Client: My target is a DsbA family protein from Acetobacteraceae: MLTGLKAGEQVSMVDPVLRLASAHYGLVGRQGAARVYMVIDPLCPFSTRAFSTLRAAIEEGRIQLALVPISINDHENGGASTLAALELLSASAAEMGDTWRRISNLGHAEPDHTPNDTAQAALTLNLAAAHAIQMRGTPTFVWKDRLGVSRKEAGVPDDINQFLASLPPHE

The starting nanobody is: QVQLQESGGGLVQPGGSLRLSCAASGFTFSIIYMRWYRQAPGEEREFVAFISTKIGLTNYADSVKGRFTISRDNGKNTLYLQMNSLKPEDTAVYFCVAQVRGRSDSWGQGTQVTVSS

Predicted starting complex, target first:
Amino acid sequence: MLTGLKAGEQVSMVDPVLRLASAHYGLVGRQGAARVYMVIDPLCPFSTRAFSTLRAAIEEGRIQLALVPISINDHENGGASTLAALELLSASAAEMGDTWRRISNLGHAEPDHTPNDTAQAALTLNLAAAHAIQMRGTPTFVWKDRLGVSRKEAGVPDDINQFLASLPPHE
Amino acid sequence: QVQLQESGGGLVQPGGSLRLSCAASGFTFSIIYMRWYRQAPGEEREFVAFISTKIGLTNYADSVKGRFTISRDNGKNTLYLQMNSLKPEDTAVYFCVAQVRGRSDSWGQGTQVTVSS
Repeated sequence: MLTGLKAGEQVSMVDPVLRLASAHYGLVGRQGAARVYMVIDPLCPFSTRAFSTLRAAIEEGRIQLALVPISINDHENGGASTLAALELLSASAAEMGDTWRRISNLGHAEPDHTPNDTAQAALTLNLAAAHAIQMRGTPTFVWKDRLGVSRKEAGVPDDINQFLASLPPHE
Repeated sequence: QVQLQESGGGLVQPGGSLRLSCAASGFTFSIIYMRWYRQAPGEEREFVAFISTKIGLTNYADSVKGRFTISRDNGKNTLYLQMNSLKPEDTAVYFCVAQVRGRSDSWGQGTQVTVSS
């Protein structure tokens, strides 16, 4: 039931955790940690800053990021986001995080990299998933909290400790 | 350094076609991406089309997708923009842009495209 919605306020009618679980993503951090989906544009500075902010929590085994690459910044960077997203989606799930670090340091996709045949389809699916969860920008974080409620938050966490406290206990 | 010279602009009726060219010279071996941008009077520059020089991948702004085609010649020193099904909203100065490895950009001086009856 959509009771309580106001004109111009539309919440997603799809569970964003379930929707992103079927998207194409890479994994950073240990298996068994609380999983947090992170929808990113690889050349978005807010996405790269958020990744850096979460480094300690990932290394300590408190979270596992599921990185969901999309390309929403082509209009700002002259089409470069799509190439960067395609390179991430050509990498294995285990390699995607390291691939993103290299792209962020270069400021663009590796010029000689040819995306594999499945990368474009994966990007299309990820963009559809981002639309379905009514994402407002990158980064967007999606997770199940300790009470089992699906959460969606746009932007760099203002209070990393409060964010981490909302997660289920790690194993 | 890289120098860029656009040509092929002009006046065309709505629904018409035009092909823009951009000749690149200088240290062209370091160019990794080439692009077209456009700027209408009183507006900010707008991304139009992109091509990677090594592998030929292309990307387009949503507003031109399906109507415009970016390409390069066999010698790869000339960039093209084929513009079909032109609309009055496509009226702008069109710029050729080359990105050199390491984020340096070179800009041409632009060529005027006017779509008017």

Where do they meet?

Consultant: The structures and binding effects here are all computed, not measured. Numbering runs sequentially along each chain, without an antibody scheme. The site spans helix and loop residues around target Asp74 to Leu86 and Leu106 to Pro115. Binder Arg35, Phe47, Phe50 and Asn59 meet the first stretch, Ile32, Lys54, Leu57 and Arg101 meet the second, and Tyr33 bridges them. Each mutant is compared with the baseline, the best design so far.

Client: What does Y33R do in CDR1?

Consultant: It is predicted to diminish binding sharply. Binder Tyr33 rests against target Leu83 and His108 and hydrogen-bonds to the Ala109 backbone. With arginine, no reliable complex emerges. A flexible, charged chain probably cannot replace a ring on this partly nonpolar surface.

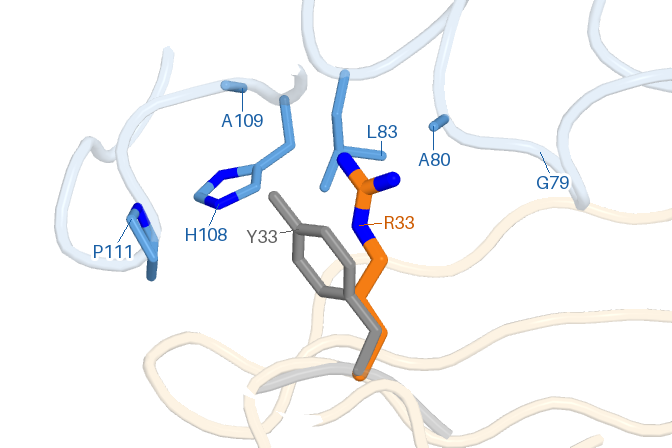
Y33R overlaid on the baseline pose near target Leu83, His108 and Ala109, with the old side chain gray, the new orange and target residues blue. Here and below, any dashes link polar atoms that lie close in one sampled model; the text counts only contacts that most of the models share.

Client: And I32T with K54M?

Consultant: That mutant ranks far worse, and its placement is uncertain. In the baseline, binder Ile32 touches target His108 and Pro111, while Lys54 in CDR2 also meets that proline. Added polarity at 32 or lost charge at 54 could be responsible.

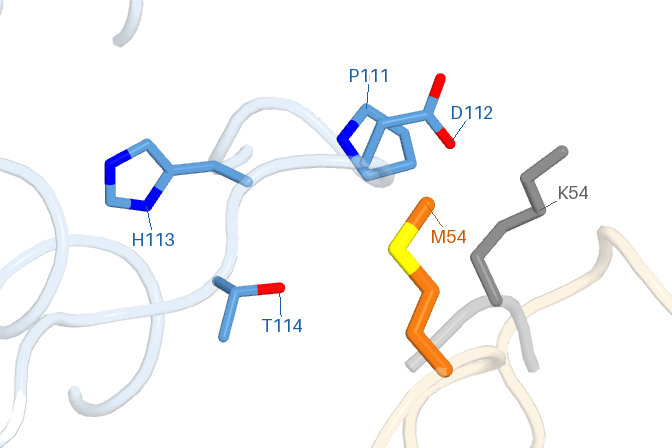
K54M overlaid on the baseline pose near target Pro111 and Asp112.

Client: What about K54Y alone?

Consultant: It is expected to reduce affinity greatly. No dependable pose shows what replaces lysine's contact with target Pro111. The position may need a positive charge, a slender chain or both.

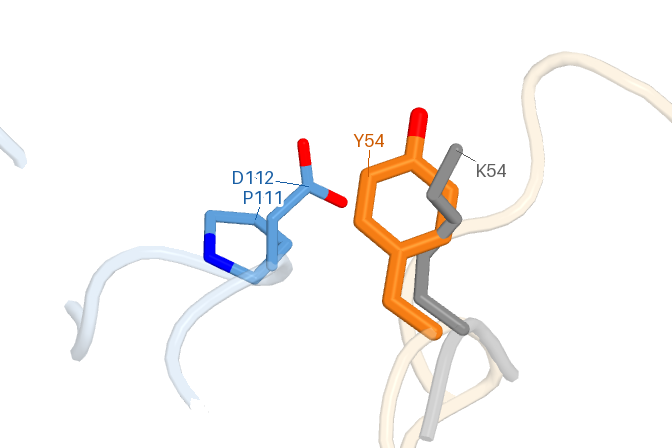
K54Y overlaid on the baseline pose beside target Pro111 and Asp112.

Client: How does Y33I with K54R fare?

Consultant: The modelled interaction gets much weaker, with no convincing arrangement. Arginine keeps lysine's charge, whereas isoleucine lacks tyrosine's ring and hydroxyl. I suspect Y33I, though this pair cannot separate them.

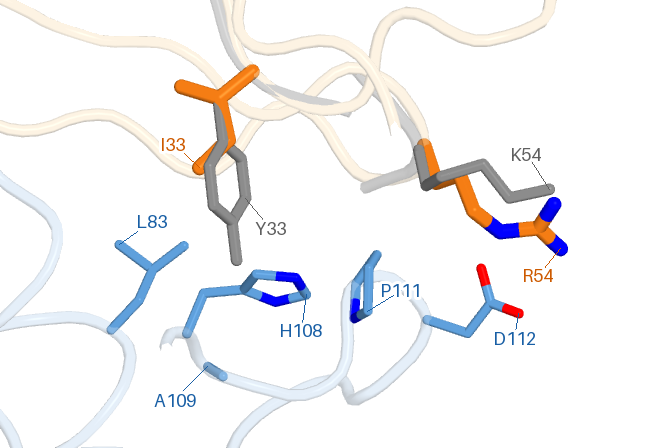
Y33I and K54R overlaid on the baseline pose near target Leu83, His108 and Pro111.

Client: And K54R with R103S?

Consultant: This pair is predicted to boost binding and becomes the baseline. Binder Arg54 keeps the contact with target Pro111 and adds a salt bridge to Asp112. Binder position 103, in CDR3, has no consistent contact before or after. Arginine's longer reach toward the acid is a plausible explanation, but R103S may contribute.

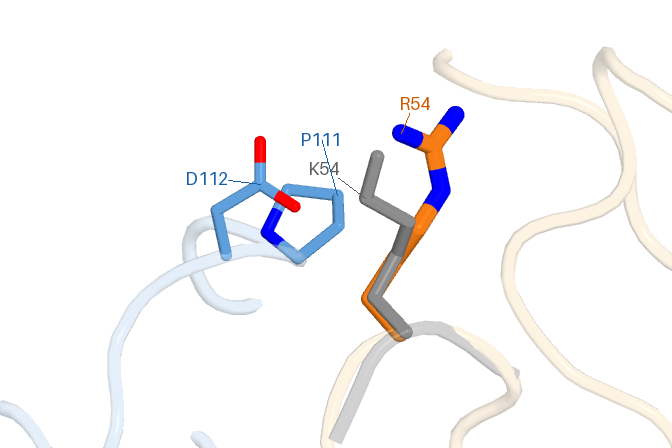
K54R beside target Pro111 and Asp112.

Client: What happens with I32V?

Consultant: It ranks worse. Valine still touches target His108 and Pro111, but contacts shift elsewhere: binder Tyr37 gains a hydrogen bond to the target Glu76 backbone, while binder Arg35 and Phe47 lose target Gly78 and Gly79, respectively. The shorter chain may seat the nanobody less favorably, so Ile32 stays.

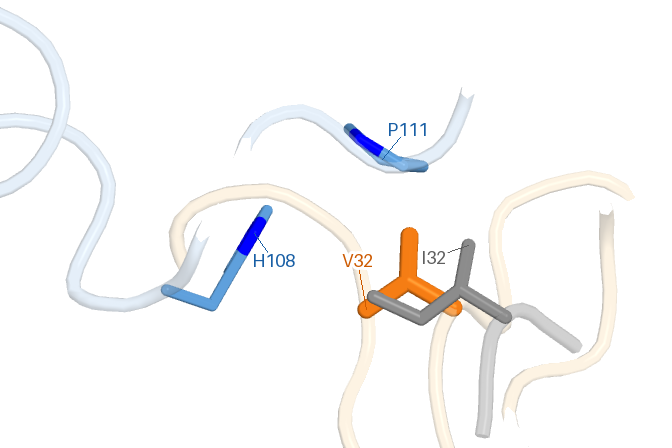
I32V beside target His108 and Pro111.

Client: And R54L?

Consultant: It is predicted to be very harmful. The nanobody has no clear placement, and leucine cannot reproduce the salt bridge to target Asp112. Alongside the methionine and tyrosine mutants, this suggests that position 54 needs positive charge.

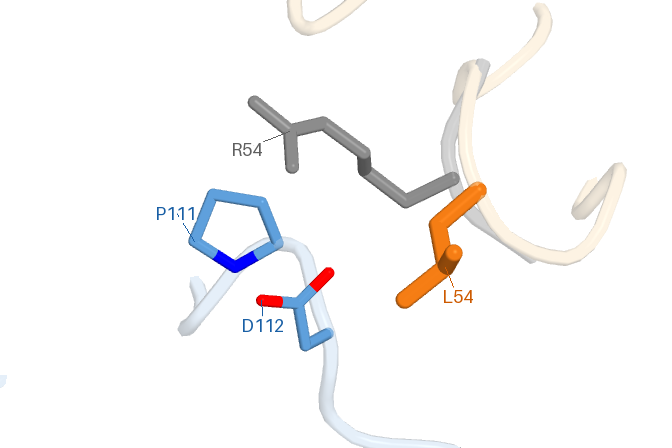
R54L overlaid on the baseline pose near target Pro111 and Asp112.

Client: What does Y33N give?

Consultant: A much weaker modelled interaction, without a trustworthy pose. Asparagine can form hydrogen bonds, but is probably too short and polar to cover target Leu83 and His108 as tyrosine does.

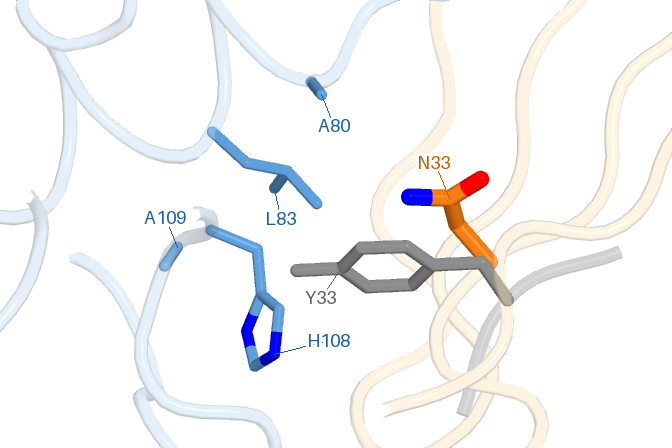
Y33N near target Ala80, Leu83, His108 and Ala109.

Client: Suppose I32V and Y33R are combined?

Consultant: Together they rank far worse, and the binding geometry is unresolved. Each is unfavorable separately, and both alter side chains that meet target His108, so disruption of that patch is likely.

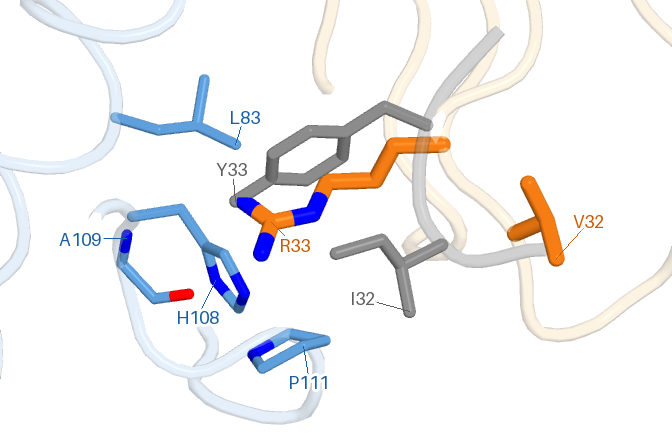
I32V and Y33R overlaid on the baseline pose near target Leu83, His108 and Pro111.

Client: How about I32L with Y33L?

Consultant: They are expected to reduce affinity severely, leaving no credible complex. Both leucines are nonpolar, so hydrophobicity alone seems insufficient against target Leu83, His108 and Pro111. Shape probably matters, though neither substitution is isolated.

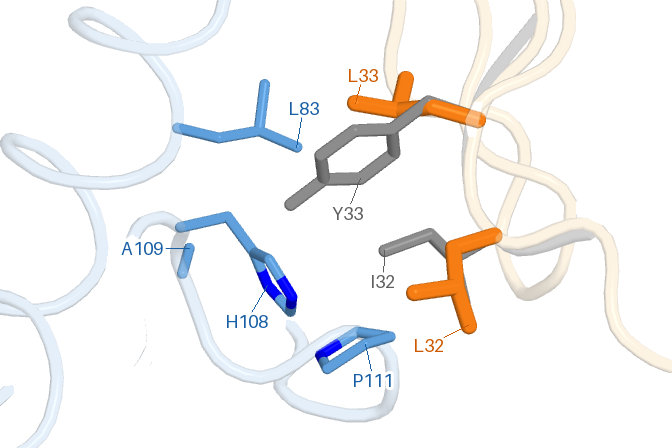
I32L and Y33L overlaid on the baseline pose near target Leu83, His108 and Pro111.

Client: And Y33L with R101Q?

Consultant: This mutant also ranks far worse and cannot be placed reliably. Besides removing the tyrosine ring, it neutralizes CDR3's Arg101, which forms a salt bridge with target Glu110 and touches Pro111. Since every mutant lacking Tyr33 fares badly, the cost of R101Q itself is unknown.

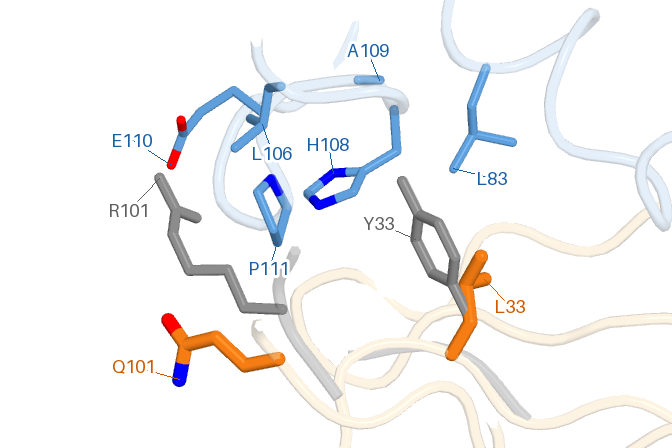
Y33L and R101Q overlaid on the baseline pose near target Leu83, His108 and Glu110.

Client: What about L57F in CDR2?

Consultant: It is expected to enhance affinity and joins the baseline. Leucine lies against target Leu83 and Pro115, whereas phenylalanine meets Thr82 and Leu83. Its broad ring may cover that helix better. Elsewhere, binder Tyr33 gains target Ala80 but loses its bond to Ala109, hinting that its ring matters more than that bond. Binder Arg35 releases target Gly78, which binder Phe50 now touches, and binder Tyr37 bonds to the target Glu76 backbone.

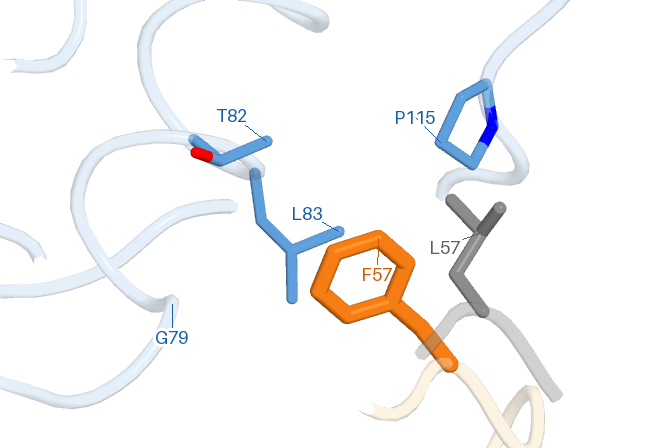
L57F near target Thr82, Leu83 and Pro115.

Client: And F50L, also in CDR2?

Consultant: The modelled interaction gets stronger, so Leu50 is carried forward. Phenylalanine contacts target Gly78, Gly79, Ala80 and Leu83, while leucine keeps only Gly79. However, binder Arg35 regains target Gly78, moving its backbone hydrogen bond there from Asn77, and framework Phe47 picks up target Gly79. The recent Tyr33 and Tyr37 gains disappear. Glycines lack side chains, so a smaller residue may let its neighbors settle against their exposed backbone.

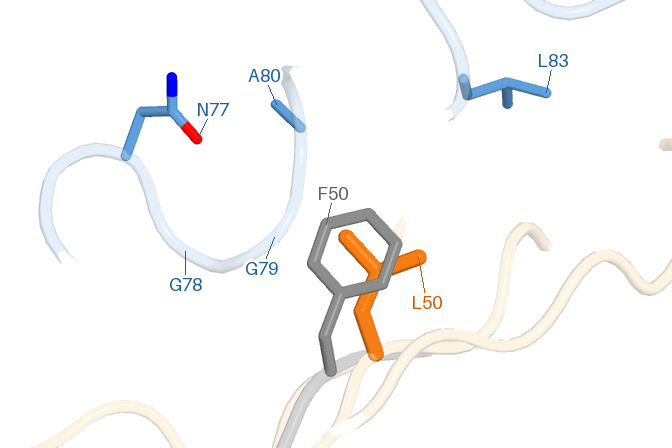
F50L near target Gly78, Gly79, Ala80 and Leu83.

Client: What does F29S do?

Consultant: It is predicted to be harmless but offers no clear gain, so the baseline stands. Neither residue at this CDR1 position makes lasting contact with the target.

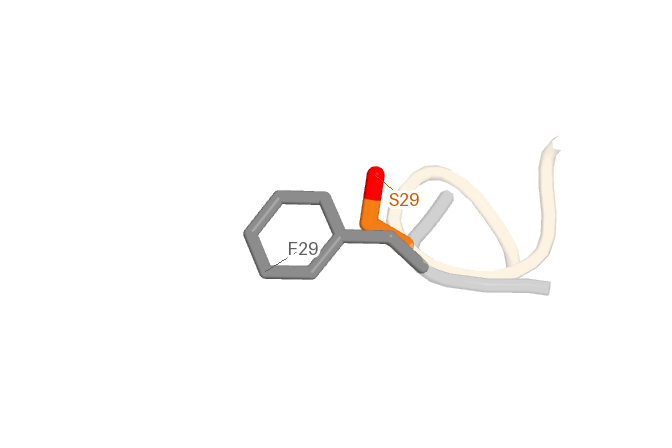
F29S, with no target residue close enough to draw.

Client: And T53V with S103R?

Consultant: The pair is predicted to diminish binding and is dropped. Neither position engages the target consistently, before or after. Among shifts elsewhere, binder Arg54 loses target Pro111 and binder Ile55 loses target His113, while binder Tyr33 recovers its backbone bond. Direct contacts do not explain the result or single out either substitution.

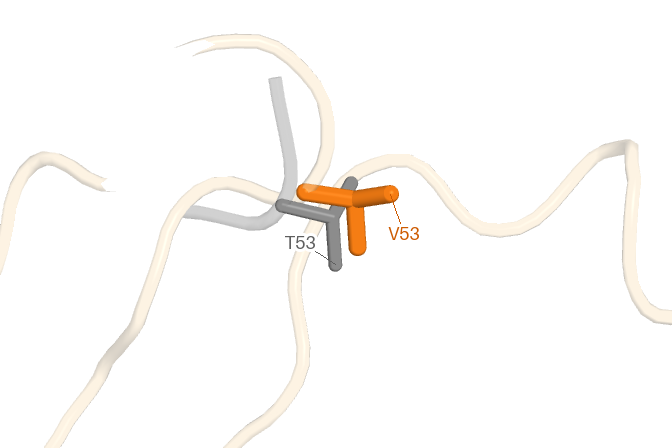
T53V, with no target residue within drawing range.

Client: How does R35T with N59V compare?

Consultant: It ranks far worse. Binder Arg35 hydrogen-bonds to the target Gly78 backbone, and binder Asn59 to target Asp74, Thr82 and the Gly79 backbone. Threonine still touches Gly78 and valine touches Thr82, but those bonds vanish. A new bond from binder Tyr37 to target Gly78 apparently cannot compensate. The polar network probably matters, though each substitution's share is unclear.

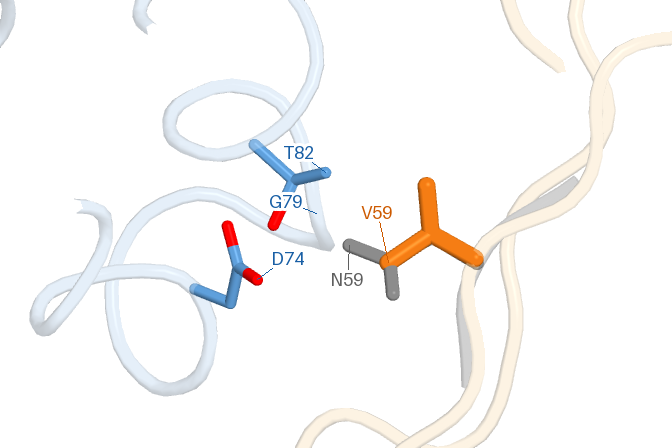
N59V near target Asp74, Gly79 and Thr82.

Client: And V100T in CDR3?

Consultant: Predicted binding is essentially unchanged, and Val100 stays. The two side chains are similar in shape, and neither has a steady partner on the target.

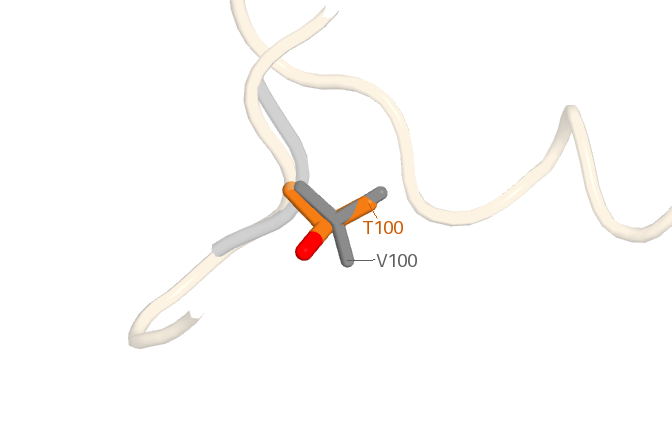
V100T, with no target residue near enough to show.

Client: Which design ranks best overall?

Consultant: The one carrying F50L, K54R, L57F and R103S. It ranks far better than the start, with a confidently predicted interface: QVQLQESGGGLVQPGGSLRLSCAASGFTFSIIYMRWYRQAPGEEREFVALISTRIGFTNYADSVKGRFTISRDNGKNTLYLQMNSLKPEDTAVYFCVAQVRGSSDSWGQGTQVTVSS

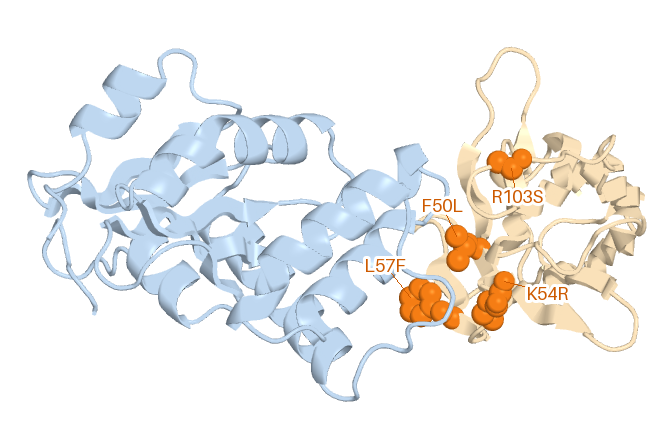
The final complex, with the target pale blue, the binder pale orange and side chains that differ from the start as orange spheres.

Client: So what does this target want from a binder?

Consultant: The predictions favor binder Tyr33 across target Leu83 and His108, with Ile32 beside it, and an aromatic Phe57 against target Thr82, Leu83 and Leu86. They favor positive charge at binder position 54, where arginine pairs with target Asp112. Binder Arg101 similarly meets target Glu110, though its separate value is untested. Around target Gly78 and Gly79, they prefer leucine over phenylalanine at binder position 50, with Phe47 packing alongside and Arg35 and Asn59 supplying hydrogen bonds.

They argue against replacing Tyr33 with a nonaromatic residue, shortening Ile32, neutralizing position 54, or removing the hydrogen bonds of Arg35 and Asn59 together.